# Reshaping a nanobody against a bacterial recombinase

A surface that mixes greasy side chains with charges and exposed backbone poses a chemical problem: a binder must cover the nonpolar parts without stranding polar groups away from water. A nanobody faced such a site on a recombinase family protein from Gammaproteobacteria.

Target sequence: MNTRIYLRASTKDQDAERALVELNALNNSLELGKPIIYVEHYSGTKLERPELNKLLEEANQGDVLLVESVDRLSRLTQHDFNELKRRIQEKGLRLIVADLPTTHHLIQ

Starting nanobody: QLQLVESGGGLVQAGGSMRLSCAASRNIPLYLAGWHRQAPGKQRELVAKILVTVTFYADSVKGRFTISRDNTKNTVYLQMNSLKVEDTAVYYCAALDTDLGQTYWGQGTQVTVSS

A model of the two together, with the target as the first chain:
Amino acid sequence: MNTRIYLRASTKDQDAERALVELNALNNSLELGKPIIYVEHYSGTKLERPELNKLLEEANQGDVLLVESVDRLSRLTQHDFNELKRRIQEKGLRLIVADLPTTHHLIQ
Amino acid sequence: QLQLVESGGGLVQAGGSMRLSCAASRNIPLYLAGWHRQAPGKQRELVAKILVTVTFYADSVKGRFTISRDNTKNTVYLQMNSLKVEDTAVYYCAALDTDLGQTYWGQGTQVTVSS
Repeated sequence: MNTRIYLRASTKDQDAERALVELNALNNSLELGKPIIYVEHYSGTKLERPELNKLLEEANQGDVLLVESVDRLSRLTQHDFNELKRRIQEKGLRLIVADLPTTHHLIQ
Repeated sequence: QLQLVESGGGLVQAGGSMRLSCAASRNIPLYLAGWHRQAPGKQRELVAKILVTVTFYADSVKGRFTISRDNTKNTVYLQMNSLKVEDTAVYYCAALDTDLGQTYWGQGTQVTVSS
């Protein structure tokens, strides 16, 4: 089992740095081991997610996907978000969302 | 605790090049690390930082400075090219210890660019 942290960053955005600290702390508190970290460079209008696609390609069944919020995964139409959820389910990933504590107790 | 040791500073002529190194005392991933500088009478400013694979640069150094990391050596580098007198400052390395959630700073290394 590998834990995979997904972050989004802009050129002047300190939110990614704060999210890294928060998600690493959560990862440690849940005893998930050393994470693999992916950083998406956000330009505001770009719809492609090469780092998220890489994460999904590299992931194995039972791996954990750890994100700060659902918004970090997608700012997509309902259809595109449902497609992303389907891809996560097909890979057998376990989604943990830091700002959704109900997702935290589903690990292990 | 994590200790950061800078090296590579000194005196250089304008137009020249210099590489700074920052070695971490423990074998830990340096996911977030960077270089700041402080010129006499000025506030410390960000020069460059690296977050995993993404790099950021101050506008004043874009195209001249390059940050890089060698995880096998637990070392972060700042390659400084086309140096200007205005680049004269004490340069500080900073890195996040992800296990402790704490940012550590080096002691600084002086870079002096002469005309």

All structures and outcomes here were computed predictions, untested by experiment. Numbering runs sequentially along each chain, not by an antibody scheme.

Of the nanobody's binding loops, CDR2 initially covered target strand residues Ile37, Val39 and His41 and loop residues Ser10 and Thr11. CDR3 met the target helix bearing Glu17, Leu20, Val21 and Asn24, and CDR1 reached both helix and strand. Each design was built on, and compared with, the best so far, called the template.

## L100T

Leu100 in CDR3 had no lasting contact with the target. With L100T, the nanobody was predicted to bind better, and this became the template. Thr100 made no steady contact either. Elsewhere, binder Leu51 gained packing against target Ala16 and Leu20, so any benefit was probably indirect.

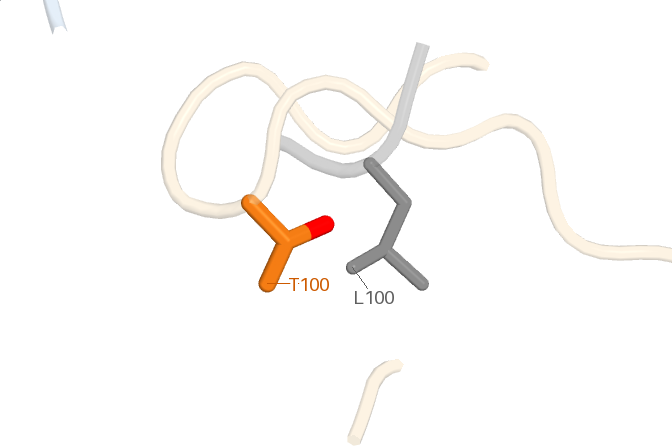
L100T, with no target residue near enough to draw; close-ups show old side chains in gray, new ones in orange and target residues in blue. Only one of the repeated predictions is pictured each time, with dashes for its possible hydrogen bonds; the discussion ignores those that don't recur across predictions.

## Y31M, L96D and G101F

Tyr31 in CDR1 rested on target Ile37. In CDR3, Leu96 met target Leu20, and Gly101 grazed Asn24 and Asn28. The variant was predicted to engage far less strongly than the template and had no reliable pose. Placing aspartate beside a leucine may have been costly, though no mutation was tested alone.

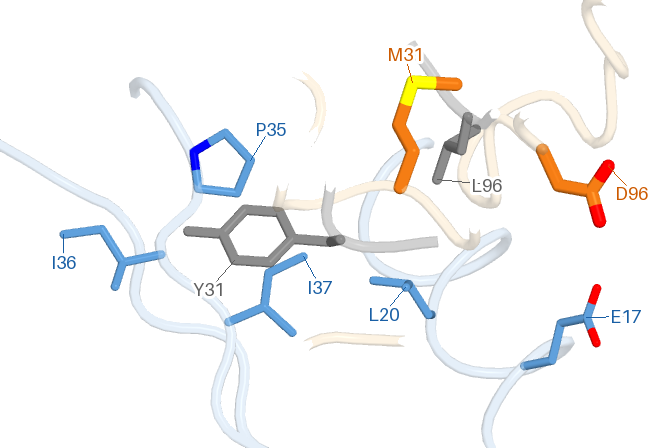
Y31M and L96D overlaid on the template pose, near target Glu17, Leu20 and Ile37.

## T53H, V54A and T98V

In CDR2, Thr53 brushed target Val39, while Val54 covered Val39 and His41. Thr98 in CDR3 lay against target Asn24 and made backbone hydrogen bonds to Asn24 and Asn28. Predicted recognition improved, and all three mutations were carried forward.

The pose shifted. His53 met target Tyr38 and hydrogen-bonded to Glu51, Ala54 kept target Val39, and Val98 touched target Leu20 and Asn24. Binder Lys49 gained hydrogen bonds to the target backbone at Ser10 and Asp13. These polar links may have helped, but no single mutation could be credited.

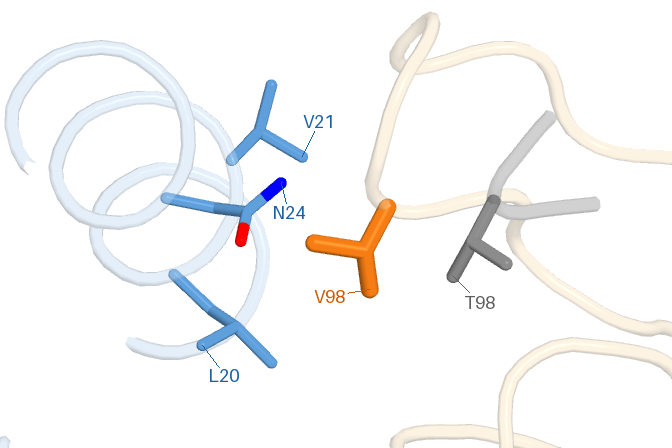
T98V, with the old binder overlaid on the new pose, near target Leu20, Val21 and Asn24.

## V52Y, A54L and F56Y

In CDR2, Val52 covered target Ile37 and Val39, Ala54 touched Val39, and Phe56 nestled among target Ala9, Ser10, Thr11 and His41. Under these mutations, predicted affinity fell, and the template stayed. Tyr52 and Leu54 added contacts with target Leu20 and His41, respectively, but Tyr56 kept only Thr11. Binder Lys49 also lost its bond to target Ser10, suggesting that extra bulk had unseated the loop.

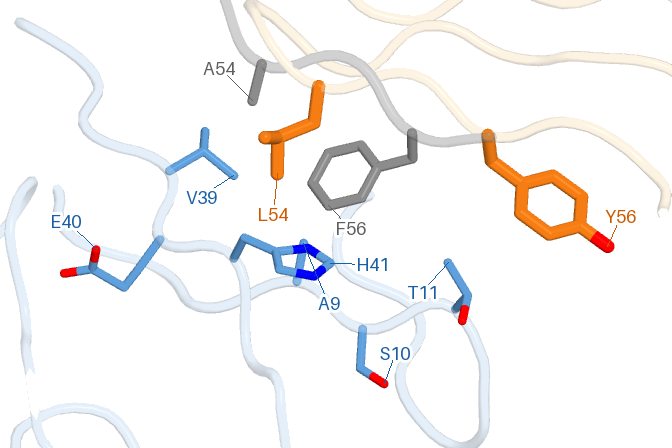
F56Y and A54L near target Ala9, Ser10, Thr11, Val39 and His41.

## K49Y, L51F and L96K

Besides its bonds to the target backbone, Lys49 in CDR2 formed a salt bridge with target Glu17. Leu51 and Leu96 touched target Val39 and Val21, respectively. The call was that predicted binding dropped sharply, with no dependable pose. Losing lysine's positive charge at position 49 was one plausible cause.

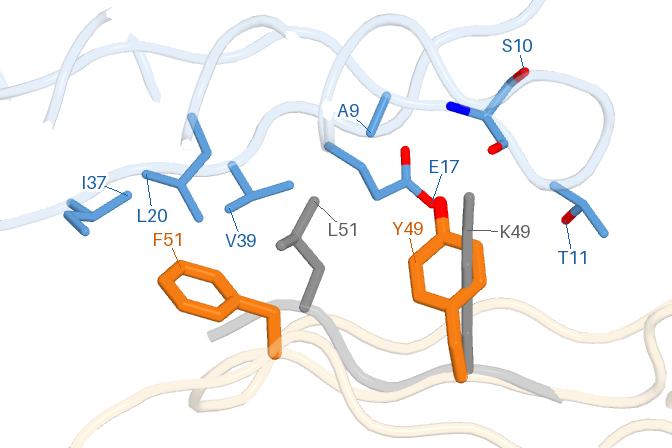
K49Y and L51F overlaid on the template pose, near target Ser10, Glu17 and Val39.

## Y57R, D99T and G101Y

Tyr57 in CDR2 skimmed target Thr11. In CDR3, Asp99 hydrogen-bonded to target Asn24, and Gly101 skimmed Val21. Frankly, the mutant looked like a large step backward in the predictions and could not be placed reliably. A lost hydrogen bond or crowding where glycine had been might have contributed.

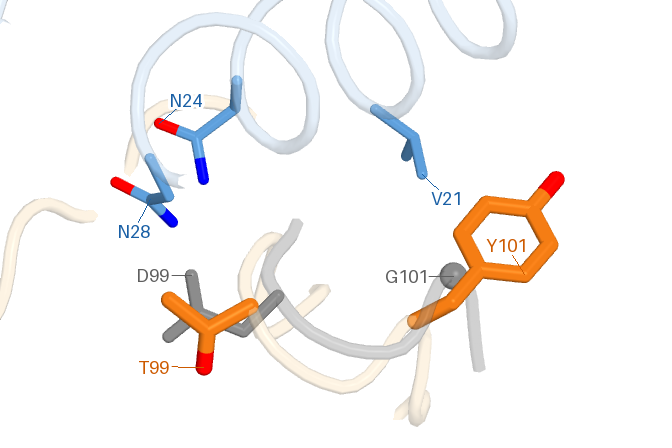
G101Y and D99T near target Val21, Asn24 and Asn28.

## L51Q

Leu51 in CDR2 leaned on target Val39. With L51Q alone, the nanobody was expected to bind far worse, and no convincing pose emerged. Glutamine is similar in size to leucine but polar, so its amide probably suited this nonpolar patch poorly.

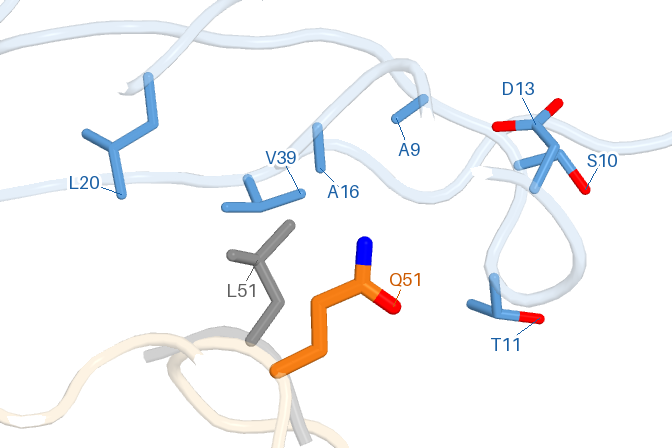
L51Q near target Ala9, Ala16, Leu20 and Val39.

## K49D, F56H and A58T

Lys49 linked target Glu17 to the target loop, Phe56 covered that loop and His41, and Ala58 grazed target Thr11. This CDR2 variant was computed to engage far more weakly than the template, and its pose was uncertain. Aspartate could have repelled Glu17, while histidine offered a smaller, more polar ring.

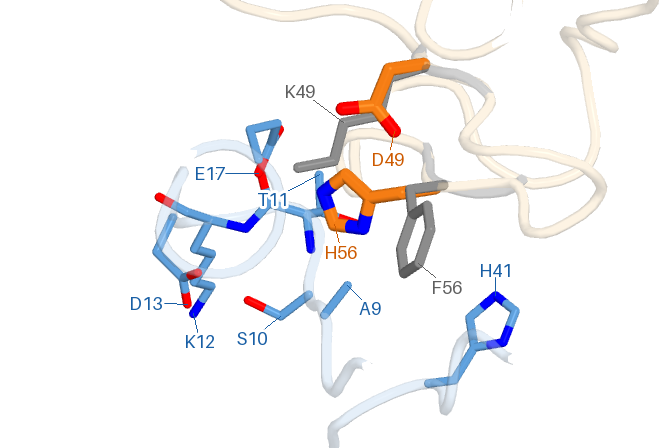
F56H and K49D overlaid on the template pose, near target Thr11, Asp13, Glu17 and His41.

## K49R, L51Y and D99L

Lys49 paired with target Glu17, Leu51 touched target Val39, and Asp99 bonded to target Asn24. Predicted recognition was far poorer than the template's, with no trustworthy pose. Keeping a positive charge at position 49 was not enough here, perhaps because arginine and tyrosine crowded the site or leucine could not replace a hydrogen bond.

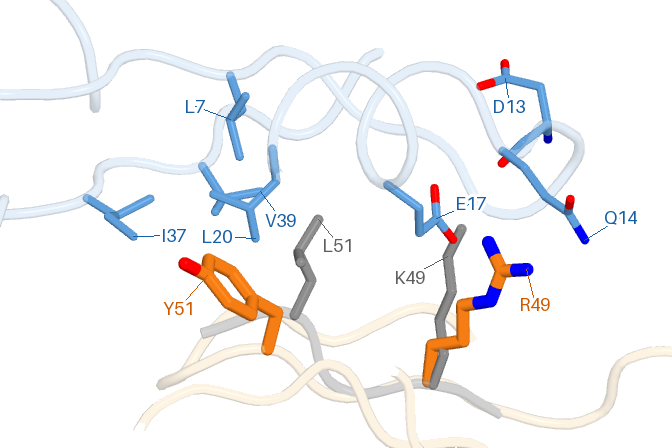
K49R and L51Y overlaid on the template pose, near target Asp13, Glu17, Leu20 and Val39.

## H53Y, A54Q and Y57T

His53 contacted target Tyr38 and Glu51, Ala54 met target Val39, and Tyr57 brushed target Thr11. Under these CDR2 mutations, computed affinity fell steeply and the pose was unresolved. Larger side chains at positions 53 and 54 may have fitted poorly against the strand.

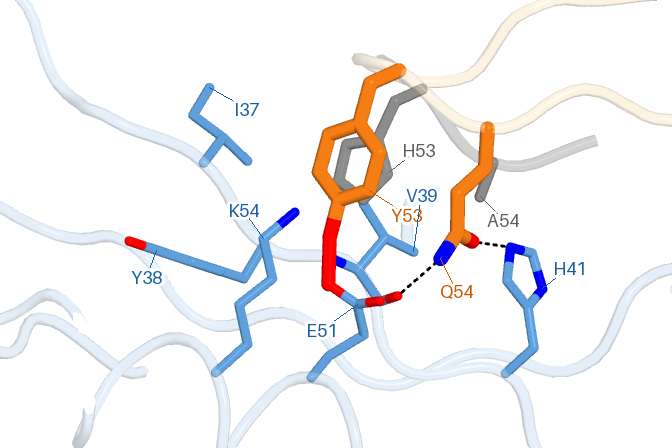
H53Y and A54Q near target Tyr38, Val39, His41 and Glu51.

## K49Y, Y57L and V98H

Lys49 held target Ser10, Asp13 and Glu17, Tyr57 grazed target Thr11, and Val98 covered target Leu20 and Asn24. The prediction was a large loss of binding, without a credible pose. Removing lysine's polar network was again a likely contributor, though inseparable from the other changes.

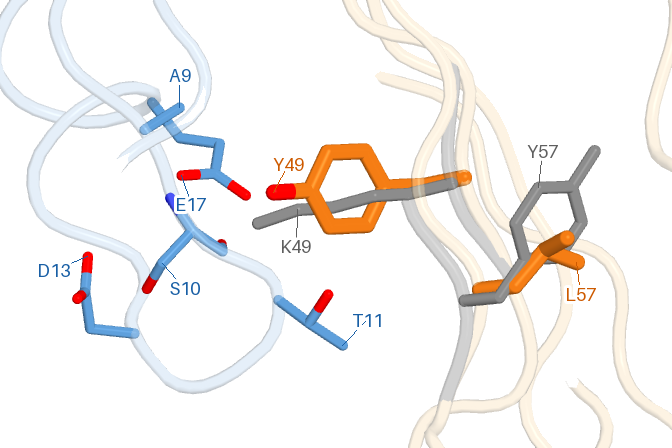
K49Y and Y57L overlaid on the template pose, near target Ser10, Thr11, Asp13 and Glu17.

## V52K, Y57R and A58V

Val52 sat on target Ile37 and Val39, while Tyr57 and Ala58 scarcely reached target Thr11. As modelled, the mutant looked like a major setback and found no clear placement. Putting charged lysine on a nonpolar strand surface may have cost it favorable contact with water.

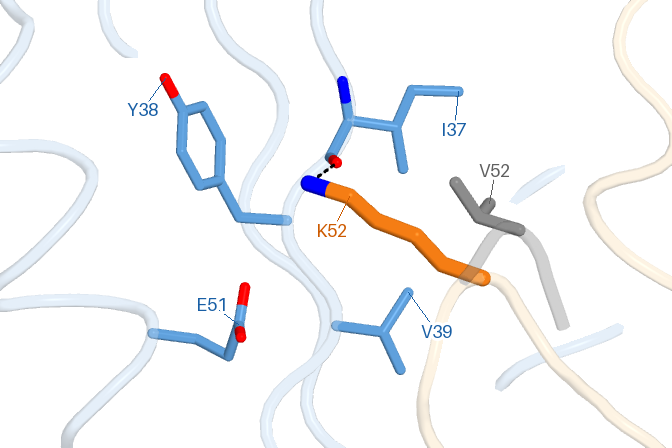
V52K near target Ile37, Tyr38, Val39 and Glu51.

## P29E, L51I and H53T

Pro29 in CDR1 had no steady partner, Leu51 touched target Val39, and His53 contacted target Tyr38 and Glu51. With these mutations, the nanobody was predicted to bind better, and it became the template.

Glu29 formed a salt bridge with target Lys34, and Ile51 reached target Glu17 as well as Val39. Binder Leu32 gained target Leu20, while Thr53 had no lasting contact. The new charge pair and altered packing may together have outweighed the loss of histidine's contacts.

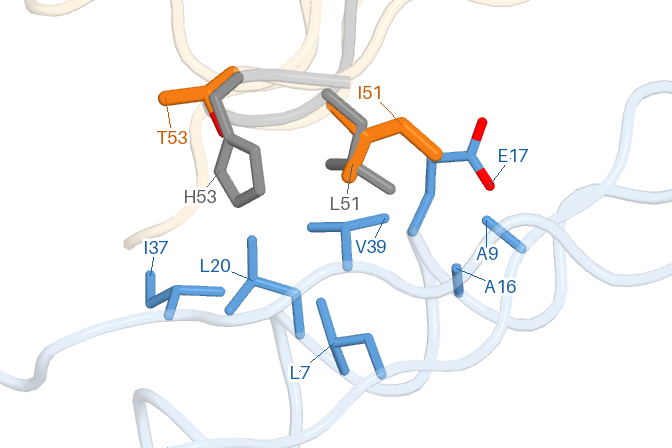
L51I and H53T near target Glu17, Leu20, Ile37 and Val39.

## I51L

Ile51 lay against target Glu17 and Val39. The I51L variant was predicted to engage far less strongly than the template. Leucine kept only Val39, and binder Leu46, Phe56 and Val98 lost packing against target Thr11, Val39 and Asn24, respectively. Since leucine and isoleucine are isomers, shape was the likely cause: branching nearer the backbone apparently seated this template better.

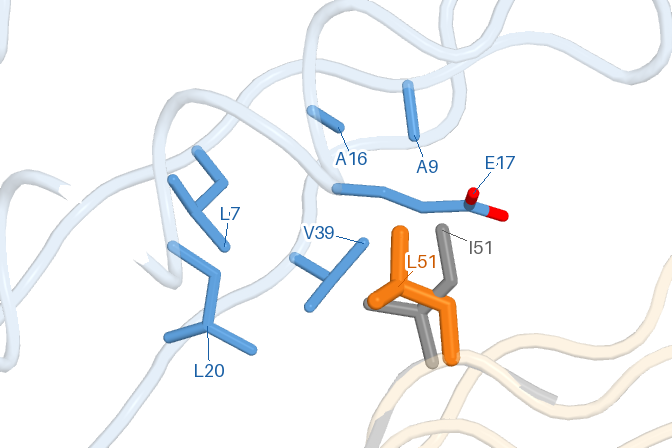
I51L near target Ala16, Glu17, Leu20 and Val39.

## L30F, I51L and A54V

Leu30 in CDR1 had no steady contact, Ile51 met target Glu17 and Val39, and Ala54 also touched Val39. Modelled recognition was far poorer than the template's, with no reliable pose. I51L had been damaging alone and might have sufficed to explain this.

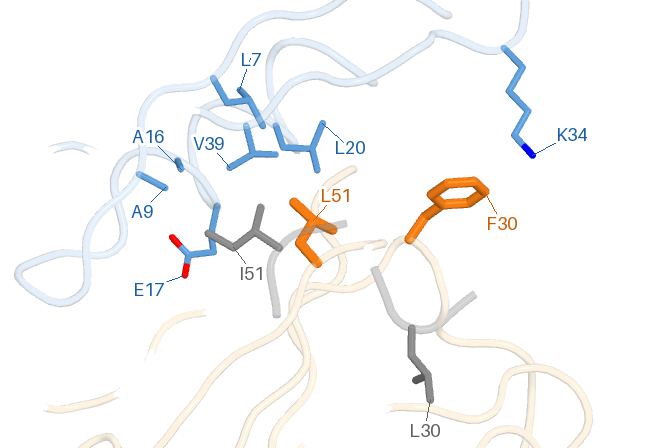
I51L and L30F overlaid on the template pose, near target Glu17, Lys34 and Val39.

## V52G, V98D and T100P

Val52 covered target Ile37 and Val39, Val98 met target Leu20 and Asn24, and Thr100 had no regular partner. Under these mutations, predicted affinity plunged, leaving the pose undefined. Glycine removed a packing side chain, aspartate brought charge toward Leu20, and proline restricted the backbone, so any could have contributed.

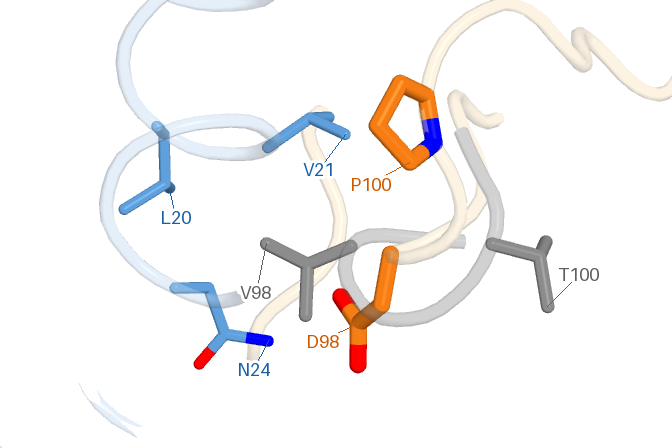
V98D and T100P overlaid on the template pose, near target Leu20, Val21 and Asn24.

## L32G

Leu32 in CDR1 rested on Glu17 and Leu20 of the target helix. The call for L32G was much weaker predicted binding. Gly32 only grazed Glu17, and binder Lys49 lost its bonds to the target backbone despite gaining a salt bridge with Asp13. Bulk at position 32 probably helped position the neighboring interactions.

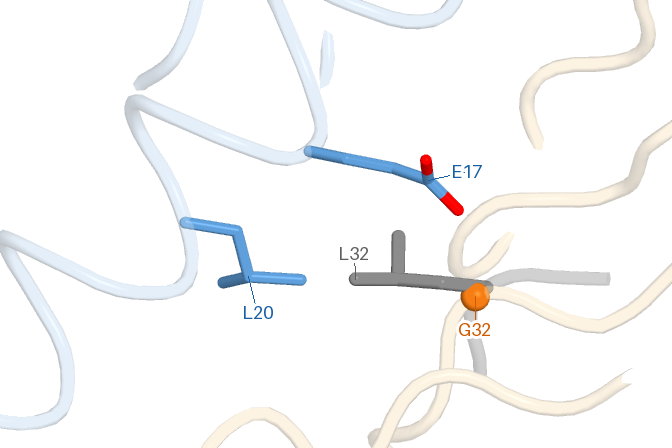
L32G near target Glu17 and Leu20.

## L32Y

The template's Leu32, against target Glu17 and Leu20, was next changed to tyrosine. Honestly, the mutant looked like a wash in the predictions, and leucine stayed. Tyr32 kept Glu17, while binder Tyr31 picked up target Leu20 and Ile37, perhaps compensating. Binder Ile51 lost its Glu17 contact, suggesting that this contact alone did not explain isoleucine's advantage.

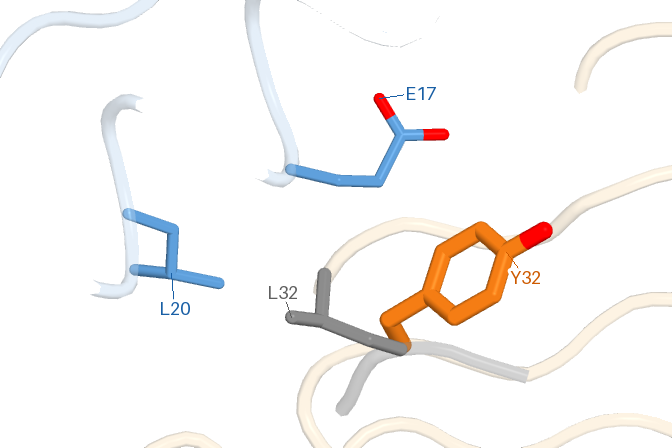
L32Y near target Glu17 and Leu20.

## V98T

Val98 in CDR3 touched target Leu20 and Asn24. With V98T, the nanobody was expected to bind about equally well, so the template stayed. Threonine, shaped much like valine, kept Leu20 and hydrogen-bonded to Asn24. Those bonds may have just repaid the cost of taking its hydroxyl out of water.

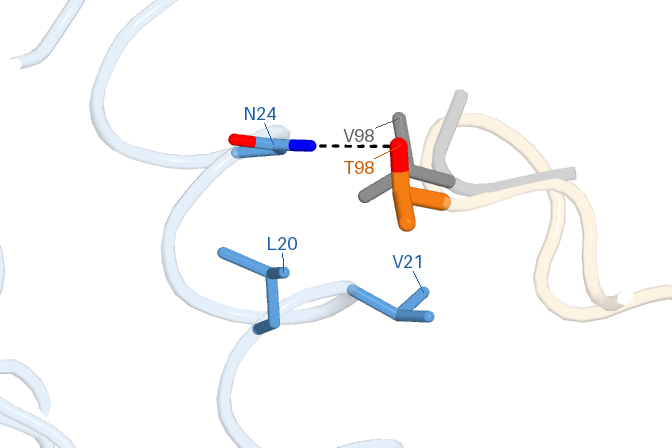
V98T near target Leu20, Val21 and Asn24.

## What the predictions favored

The best design came from the P29E, L51I and H53T step. Relative to the start, it carried P29E, L51I, V54A, T98V and L100T and was predicted to bind far better, with moderate confidence in its interface.

Best sequence: QLQLVESGGGLVQAGGSMRLSCAASRNIELYLAGWHRQAPGKQRELVAKIIVTATFYADSVKGRFTISRDNTKNTVYLQMNSLKVEDTAVYYCAALDVDTGQTYWGQGTQVTVSS

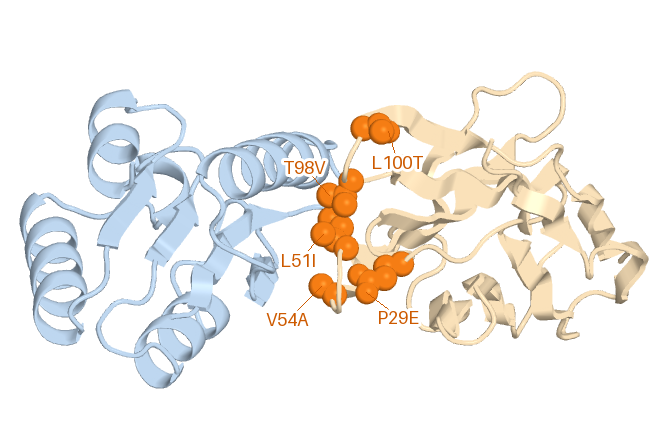
The whole complex, with the target pale blue, the binder pale orange and side chains that differ from the start as orange spheres.

The predictions favored an interface centered on CDR2. Lys49 paired with target Glu17 and bonded to the backbone of Ser10 and Asp13. Compact nonpolar Ile51, Val52 and Ala54 surrounded target Val39, while Phe56 spanned the target loop and His41. The clearest preferences were isoleucine over leucine at binder position 51 and a substantial side chain, leucine or tyrosine, at 32. At the edges, binder position 98 accepted valine or threonine, Asp99 bonded to target Asn24, and Glu29 paired with target Lys34, though that pair was never tested alone.

The predictions argued against glutamine at 51 and glycine at 32. Less certainly, because the mutations came in groups, they disfavored replacing Lys49 or Phe56, crowding CDR2 with large side chains, and placing charges against target Leu20, Ile37 or Val39.